A tyrosine in a loop of the target, a YdhG-like domain-containing protein from Leuconostoc, lay against CDR1, CDR2 and CDR3 of the starting nanobody. All structures and binding effects described here came from prediction, not from laboratory measurement.

Target: MTPARNFEAYFDDHEIPAQHLAQMQLVRQYVHEIYPAITERVAYAMPGFYPVEGKKATETLLFIMAQKNWLGIYAMPTFNATYQEFLAAEGLQTGKGSIQVPYDYPADKLRQLIGKIILENLRHFDFQVPESVLPFA

Starting nanobody: QVQLVESGGGLVRPGGSLRLSCAASGSDFSLMVLGWYRQAPGKQRELVARINPIGITTYADSVKGRFTISRDNAKNAVYLQMNSLKPEDTAVYYCNAEVLWRRDSDYWGQGTQVTVSS

The two are predicted to dock like this:
Amino acid sequence: MTPARNFEAYFDDHEIPAQHLAQMQLVRQYVHEIYPAITERVAYAMPGFYPVEGKKATETLLFIMAQKNWLGIYAMPTFNATYQEFLAAEGLQTGKGSIQVPYDYPADKLRQLIGKIILENLRHFDFQVPESVLPFA
Amino acid sequence: QVQLVESGGGLVRPGGSLRLSCAASGSDFSLMVLGWYRQAPGKQRELVARINPIGITTYADSVKGRFTISRDNAKNAVYLQMNSLKPEDTAVYYCNAEVLWRRDSDYWGQGTQVTVSS
Repeated sequence: MTPARNFEAYFDDHEIPAQHLAQMQLVRQYVHEIYPAITERVAYAMPGFYPVEGKKATETLLFIMAQKNWLGIYAMPTFNATYQEFLAAEGLQTGKGSIQVPYDYPADKLRQLIGKIILENLRHFDFQVPESVLPFA
Repeated sequence: QVQLVESGGGLVRPGGSLRLSCAASGSDFSLMVLGWYRQAPGKQRELVARINPIGITTYADSVKGRFTISRDNAKNAVYLQMNSLKPEDTAVYYCNAEVLWRRDSDYWGQGTQVTVSS
């Protein structure tokens, strides 16, 4: 399959069940609310979120992807290491930078997870942390 | 630092098979987007196949169904299985790594020659 050029093409190409797509759209909504300057970009066959336009494909804040049994989030390994007890308490399976989010994960908890990822990763890139991100500390 | 060392190139007849290997050094293999590129004489280098850290693959149209990229995180290695080779596949094949969340993110091997000829 040729890689999608944007988020809408990604969603069309993957025949995503309605419930799964709704959760991905909810992540998208939360990211834009929490960090209004966010830039969307599909890179490496994954929908990605970037802190400013013009970043290298490797300098993402997070990727999301539709996996059969979970919403995949690929965040910085530094986030997973720093928040390992939080992730474990939430029952989320993780790898070095990957987080497996059940498709029925509660929306309010999902918003908190996304906000924490954005906050931690902005700090590690030494970007200015907007006021809208600070509540997730 | 990331170093990439390719092997497995050679001379093969049309319809034959070759398996390219690339050994990556460094502690960040799990963060690498790995790929194979090729460059034929007089042509620009082109993407052949790419595999991201979670195993999602992308192929050039010209190799779909014939080539398979794979990775072995335990061995820090990426492979390109090339089947049904054609003379048009003749090129120098390069291993590439792009390391997520790094500014100096782009690394290349020295290349290995693949020649498909009767």

Numbering is sequential along each chain, rather than by an antibody scheme. That tyrosine was target Y44, and nearby strands contributed M46, F63 and Y74. Each mutant was built on and compared with the incumbent, the best design so far. Edits always refer to the binder.

## Mutant 1: position 28

The D28Y variant was predicted to bind more weakly than the incumbent. In CDR1, D28 had only grazed target K96, and tyrosine found no steady partner. Losing a negative charge near that lysine may have been the cost.

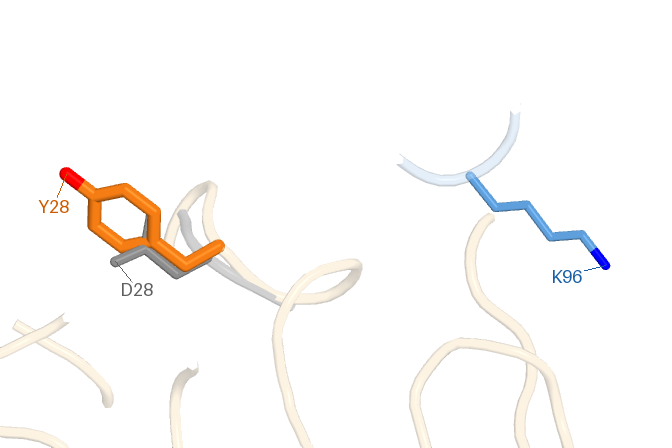
D28Y near target K96, with the old side chain gray, the new one orange and the target blue. Only one of the repeated predictions is pictured each time, with dashes for its possible hydrogen bonds; only those that persist from model to model count as bonds in the text.

## Mutant 2: positions 27, 52, 98, 100

Together, S27G, N52Y, E98R and L100F sharply lowered predicted affinity. No reliable pose emerged. Binder N52 and E98 had both hydrogen-bonded to target Y44, and larger replacements may not have fitted around it.

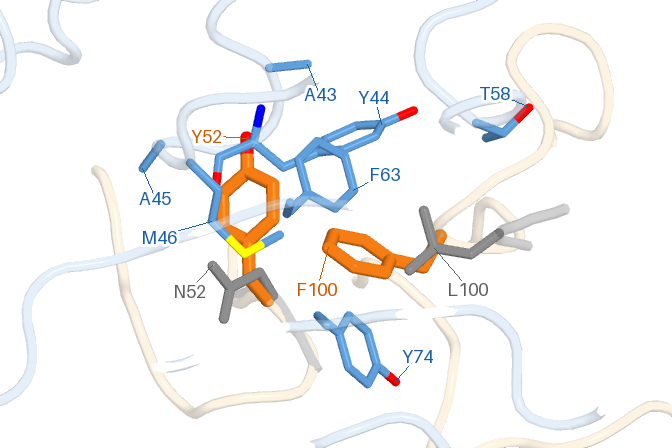
L100F and N52Y laid onto the earlier pose, near target Y44, M46 and F63.

## Mutant 3: positions 27, 31, 53, 105

The computed verdict on S27T, L31I, P53K and S105A was much worse binding. The model could not place this mutant with confidence. Binder L31 had rested on target P77, and P53 on target Y74, a ring that perhaps suited a charged lysine poorly.

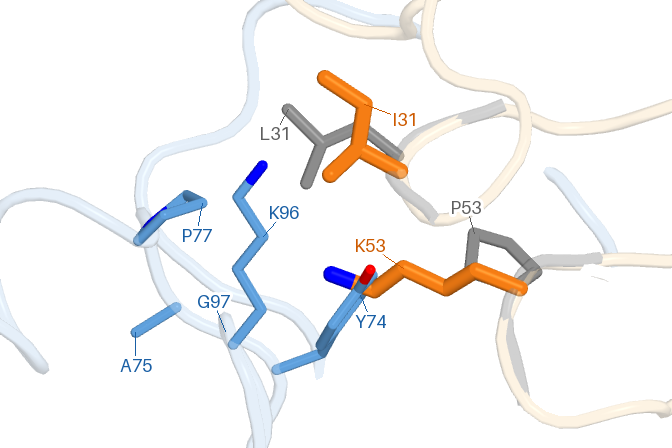
P53K and L31I laid onto the earlier pose, near target Y74 and P77.

## Mutant 4: positions 31, 54, 58, 100

With L31M, I54V, T58K and L100F swapped in, the nanobody became a far weaker predicted binder. M31 moved from target P77 to G97, V54 left target M46 and M65 for Y74, and K58 found no partner. F100 traded target Y74 for M46, while binder S30 and P53 also lost Y74, suggesting a broadly disturbed fit.

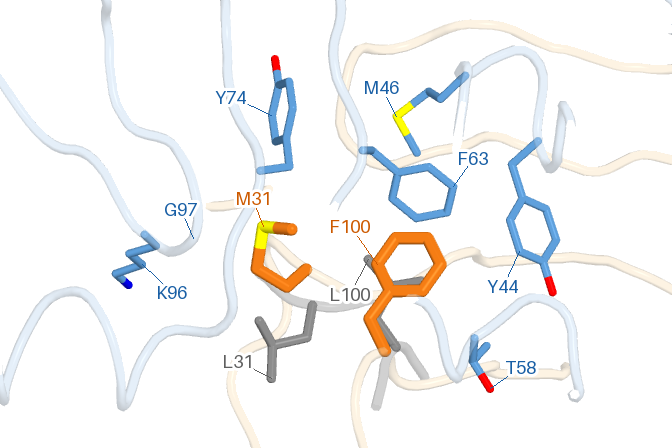
L100F and L31M with target Y44, M46, F63, Y74 and G97.

## Mutant 5: positions 50, 52, 100, 105

The R50S, N52M, L100Y and S105N variant was expected to bind far more weakly. Its pose was uncertain, but methionine's side chain could not have replaced the hydrogen bond from binder N52 to the target Y44 backbone.

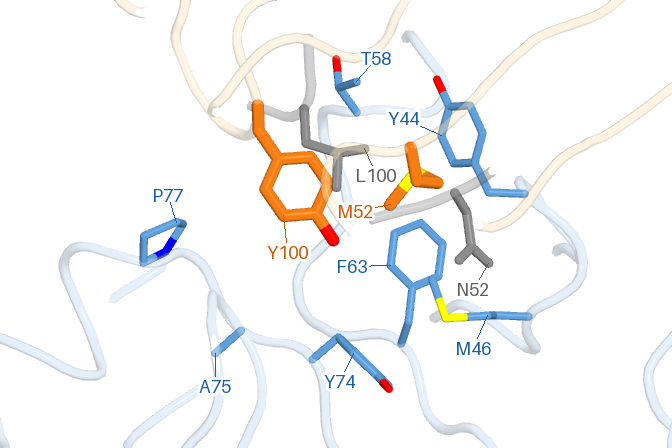
L100Y and N52M with target Y44, M46, F63 and Y74.

## Mutant 6: positions 52, 58, 99, 101

N52Y, T58L, V99N and W101K cut modelled affinity steeply. No dependable pose remained. In CDR3, W101 had packed against target T60, Y74 through P77, and F125, a broad surface that lysine was unlikely to cover.

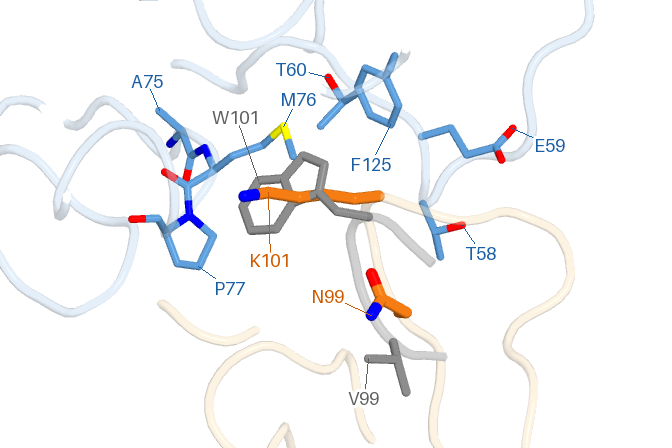
W101K and V99N laid onto the earlier pose, near target T58, P77 and F125.

## Mutant 7: positions 31, 53, 99, 100

For L31A, P53A, V99F and L100V, predicted binding worsened greatly. The complex could not be modelled confidently. Three edits trimmed hydrophobic side chains that had touched the target, including L100, which had sat among target Y44, T58, F63 and Y74.

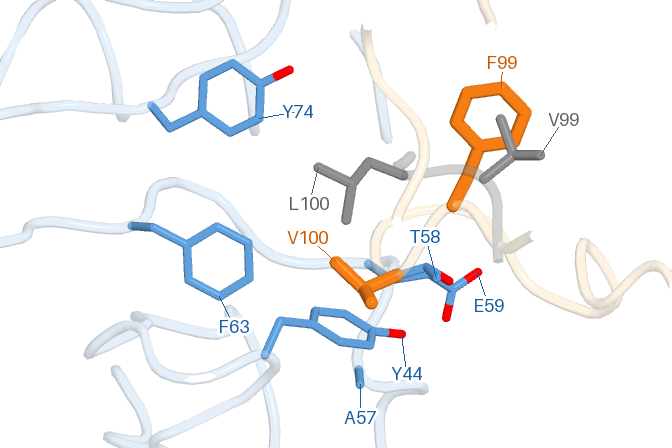
L100V and V99F laid onto the earlier pose, near target Y44, T58 and F63.

## Mutant 8: positions 30, 53, 58, 98

Swapping in S30D, P53F, T58E and E98D gave a stronger predicted binder, which became the incumbent. D30 exchanged a backbone hydrogen bond to target Y74 for a salt bridge with K96. F53 added target M46 to its Y74 contact, and E58 shifted from target P3 to A45. The shorter D98 kept its hydrogen bond to target Y44 and also touched T58. Both charge pairing and fuller packing plausibly helped, but no edit could be credited alone.

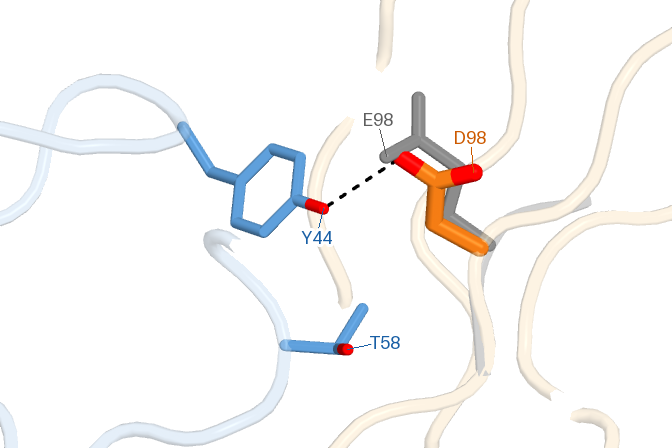
E98D with target Y44 and T58.

## Mutant 9: position 101

The W101Y variant was predicted to bind far more weakly. Tyrosine kept the backbone pairing with target T58 and made new hydrogen bonds, but lost the one to target T60 and the packing on Y74 and F125. The larger indole apparently mattered more than added polar contacts.

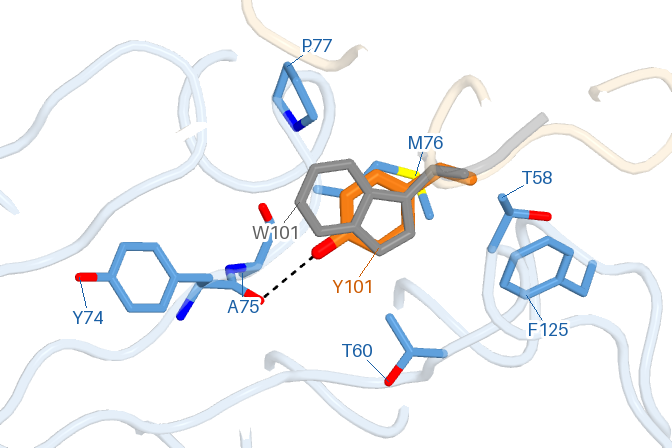
W101Y with target T58, T60, Y74, P77 and F125.

## Mutant 10: position 50

R50F raised predicted affinity and was carried forward. In CDR2, arginine had leaned on target Y44 alone, whereas phenylalanine covered both Y44 and A45. An uncharged ring probably suited this largely nonpolar patch better.

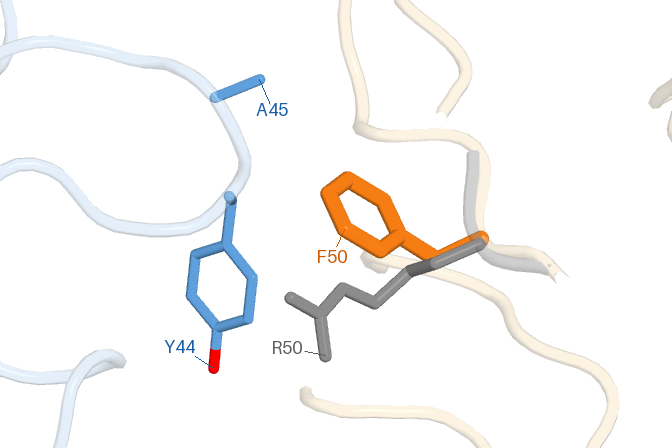
R50F with target Y44 and A45.

## Mutant 11: positions 32, 50, 98, 99

The computed verdict on M32K, F50R, D98E and V99L was much poorer binding. R50 gave up target A45, undoing the previous gain, and E98 lost target T58. Positions 32 and 99 hardly engaged the target before or after, so contacts revealed little about their share.

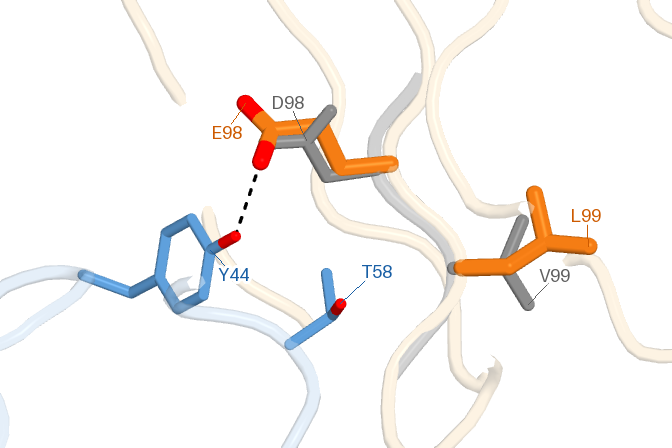
D98E and V99L with target Y44 and T58.

## Mutant 12: positions 54, 100, 103, 105

With I54N, L100E, R103N and S105D, the nanobody ended up a far weaker predicted binder. No convincing pose was found. Binder I54 had packed on target M46 and Y74, and L100 on target Y44, T58 and F63, where burying a polar or charged group would probably be costly.

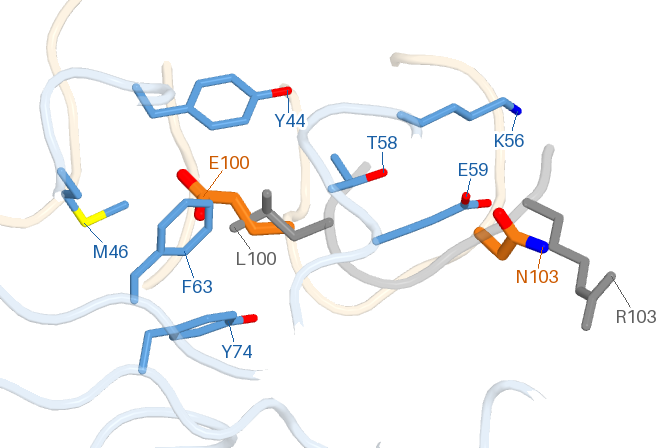
L100E and R103N with target Y44, K56, T58 and F63.

## Mutant 13: positions 52, 53, 100, 105

The N52S, F53L, L100Y and S105N variant was expected to bind much less tightly. S52 lost the hydrogen bond to target Y44, L53 left target M46 and Y74, and N105 lost its hydrogen bond to target T58. Y100 kept leucine's partners, hinting that the damage lay in those other losses.

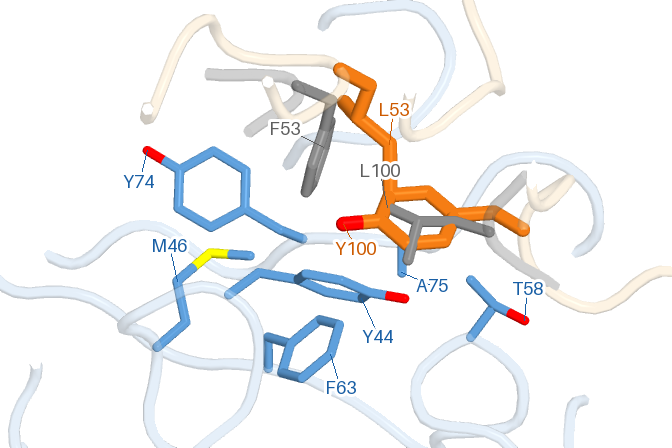
L100Y and F53L with target Y44, M46, F63 and Y74.

## Mutant 14: position 50

F50L lowered modelled affinity. Leucine only brushed target M1 and Y44, and no longer reached A45. Hydrophobicity alone seemed insufficient without the ring's broad, flat face.

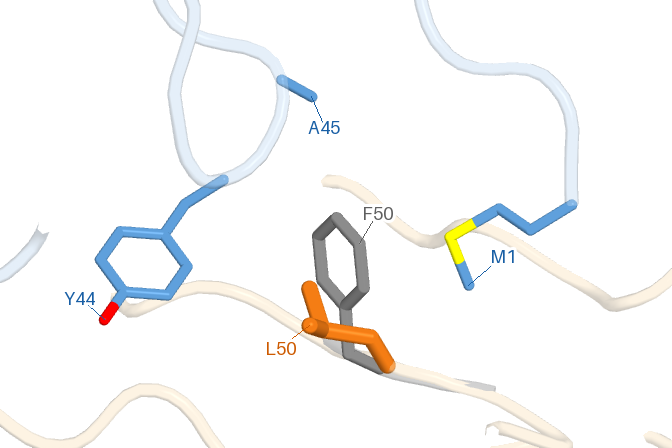
F50L with target M1, Y44 and A45.

## Mutant 15: positions 30, 33, 53, 105

For D30Y, V33I, F53R and S105K, predicted binding fell sharply. Y30 replaced the salt bridge with packing on target P77 and K96, while I33 stayed on target Y44. R53 abandoned target M46 and Y74 for the K96 backbone, and K105 lost target T58. The thinner hydrophobic packing was a plausible cause.

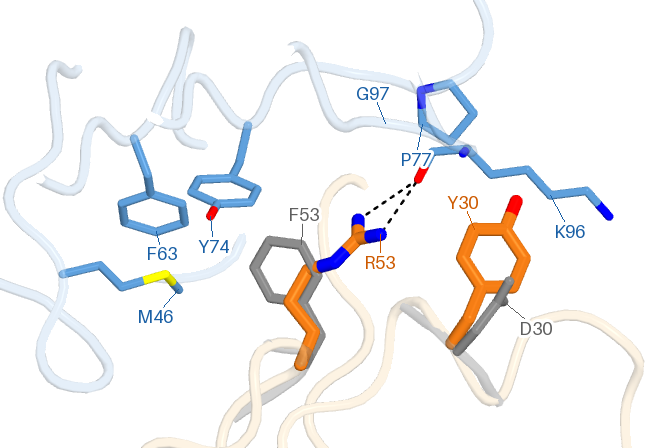
F53R and D30Y with target M46, Y74, P77 and K96.

## Mutant 16: positions 28, 31, 50, 100

Swapping in D28A, L31R, F50R and L100V left a weaker predicted binder. A28 lost the salt bridge that D28 made with target K96 in the incumbent, and R31 kept target P77 but not K96. R50 again lost target A45, and the shorter V100 retained only target T58. Gains elsewhere, including binder F53 reaching target F63, may have softened the drop.

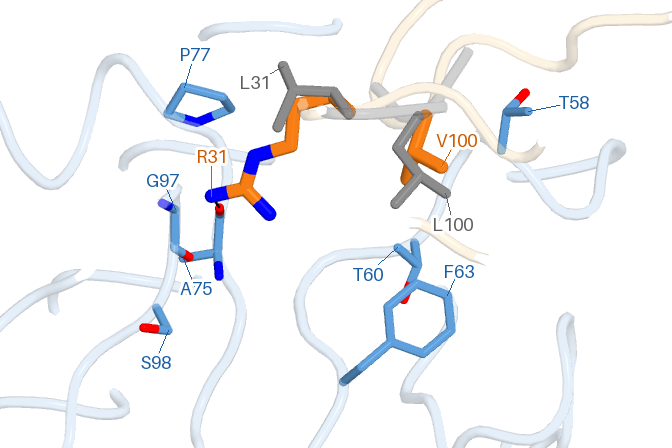
L100V and L31R with target T58, F63 and P77.

## Mutant 17: position 30

The D30G variant was predicted to bind about as well as the incumbent, which stayed in place. Glycine gave up the salt bridge to target K96, so that bridge appeared dispensable, perhaps because binder D28 could pair with the same lysine.

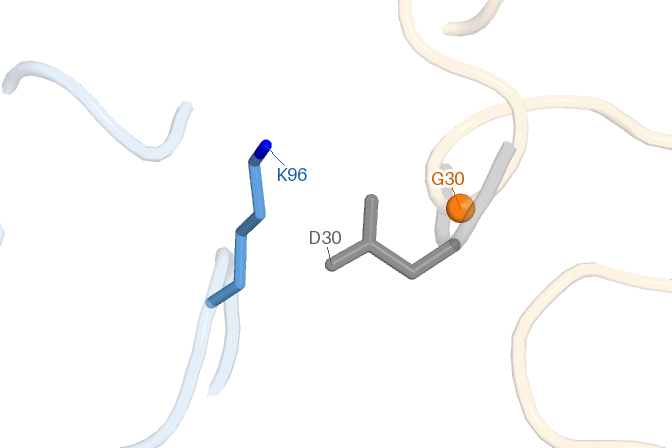
D30G near target K96.

## Mutant 18: positions 50, 52, 54, 98

F50W, N52R, I54L and D98Y greatly reduced computed affinity. The pose became unreliable. Three edits enlarged residues touching target Y44, probably crowding it and disrupting the hydrogen bonds from binder N52 and D98.

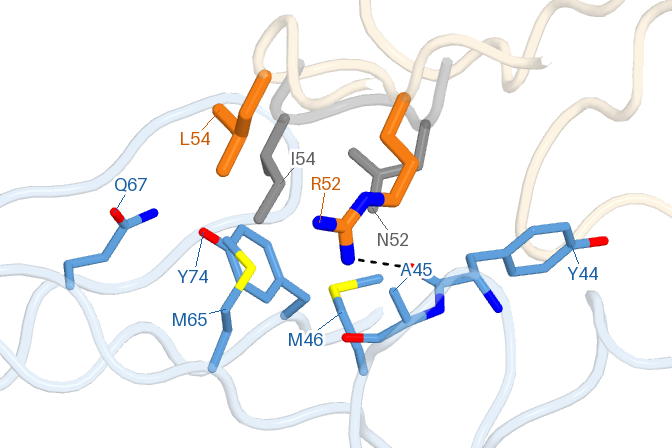
N52R and I54L with target Y44, M46 and Y74.

## What the predictions favored

The best design overall was mutant 10, which carried S30D, R50F, P53F, T58E and E98D. It had a confidently modelled interface and was predicted to bind better than the starting nanobody.

Final nanobody: QVQLVESGGGLVRPGGSLRLSCAASGSDFDLMVLGWYRQAPGKQRELVAFINFIGITEYADSVKGRFTISRDNAKNAVYLQMNSLKPEDTAVYYCNADVLWRRDSDYWGQGTQVTVSS

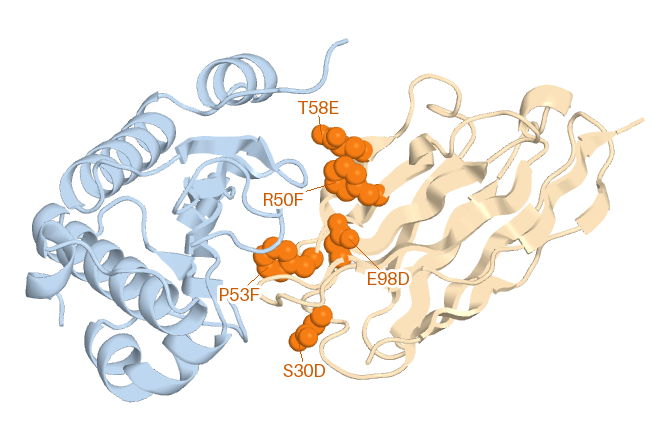
The final complex, with the target pale blue, the binder pale orange and side chains that differ from the start as orange spheres.

Single edits gave the clearest guidance. The predictions favored tryptophan at binder 101, spanning target T60, Y74 through P77, and F125, and phenylalanine at 50, covering target Y44 and A45. Near target K96, aspartate was preferred to tyrosine at 28, while the acid at 30 was optional.

Combined edits suggested, less firmly, keeping the compact hydrogen-bonding N52 and D98 against target Y44, hydrophobic F53 and I54 on target M46 and Y74, and L100 among target Y44, T58 and F63. Binder S105 offered a small hydroxyl partner for target T58. The changes to avoid, by these predictions, were smaller side chains at 50 or 101, bulky replacements at 52 or 98, and charges at 53, 100 or 101.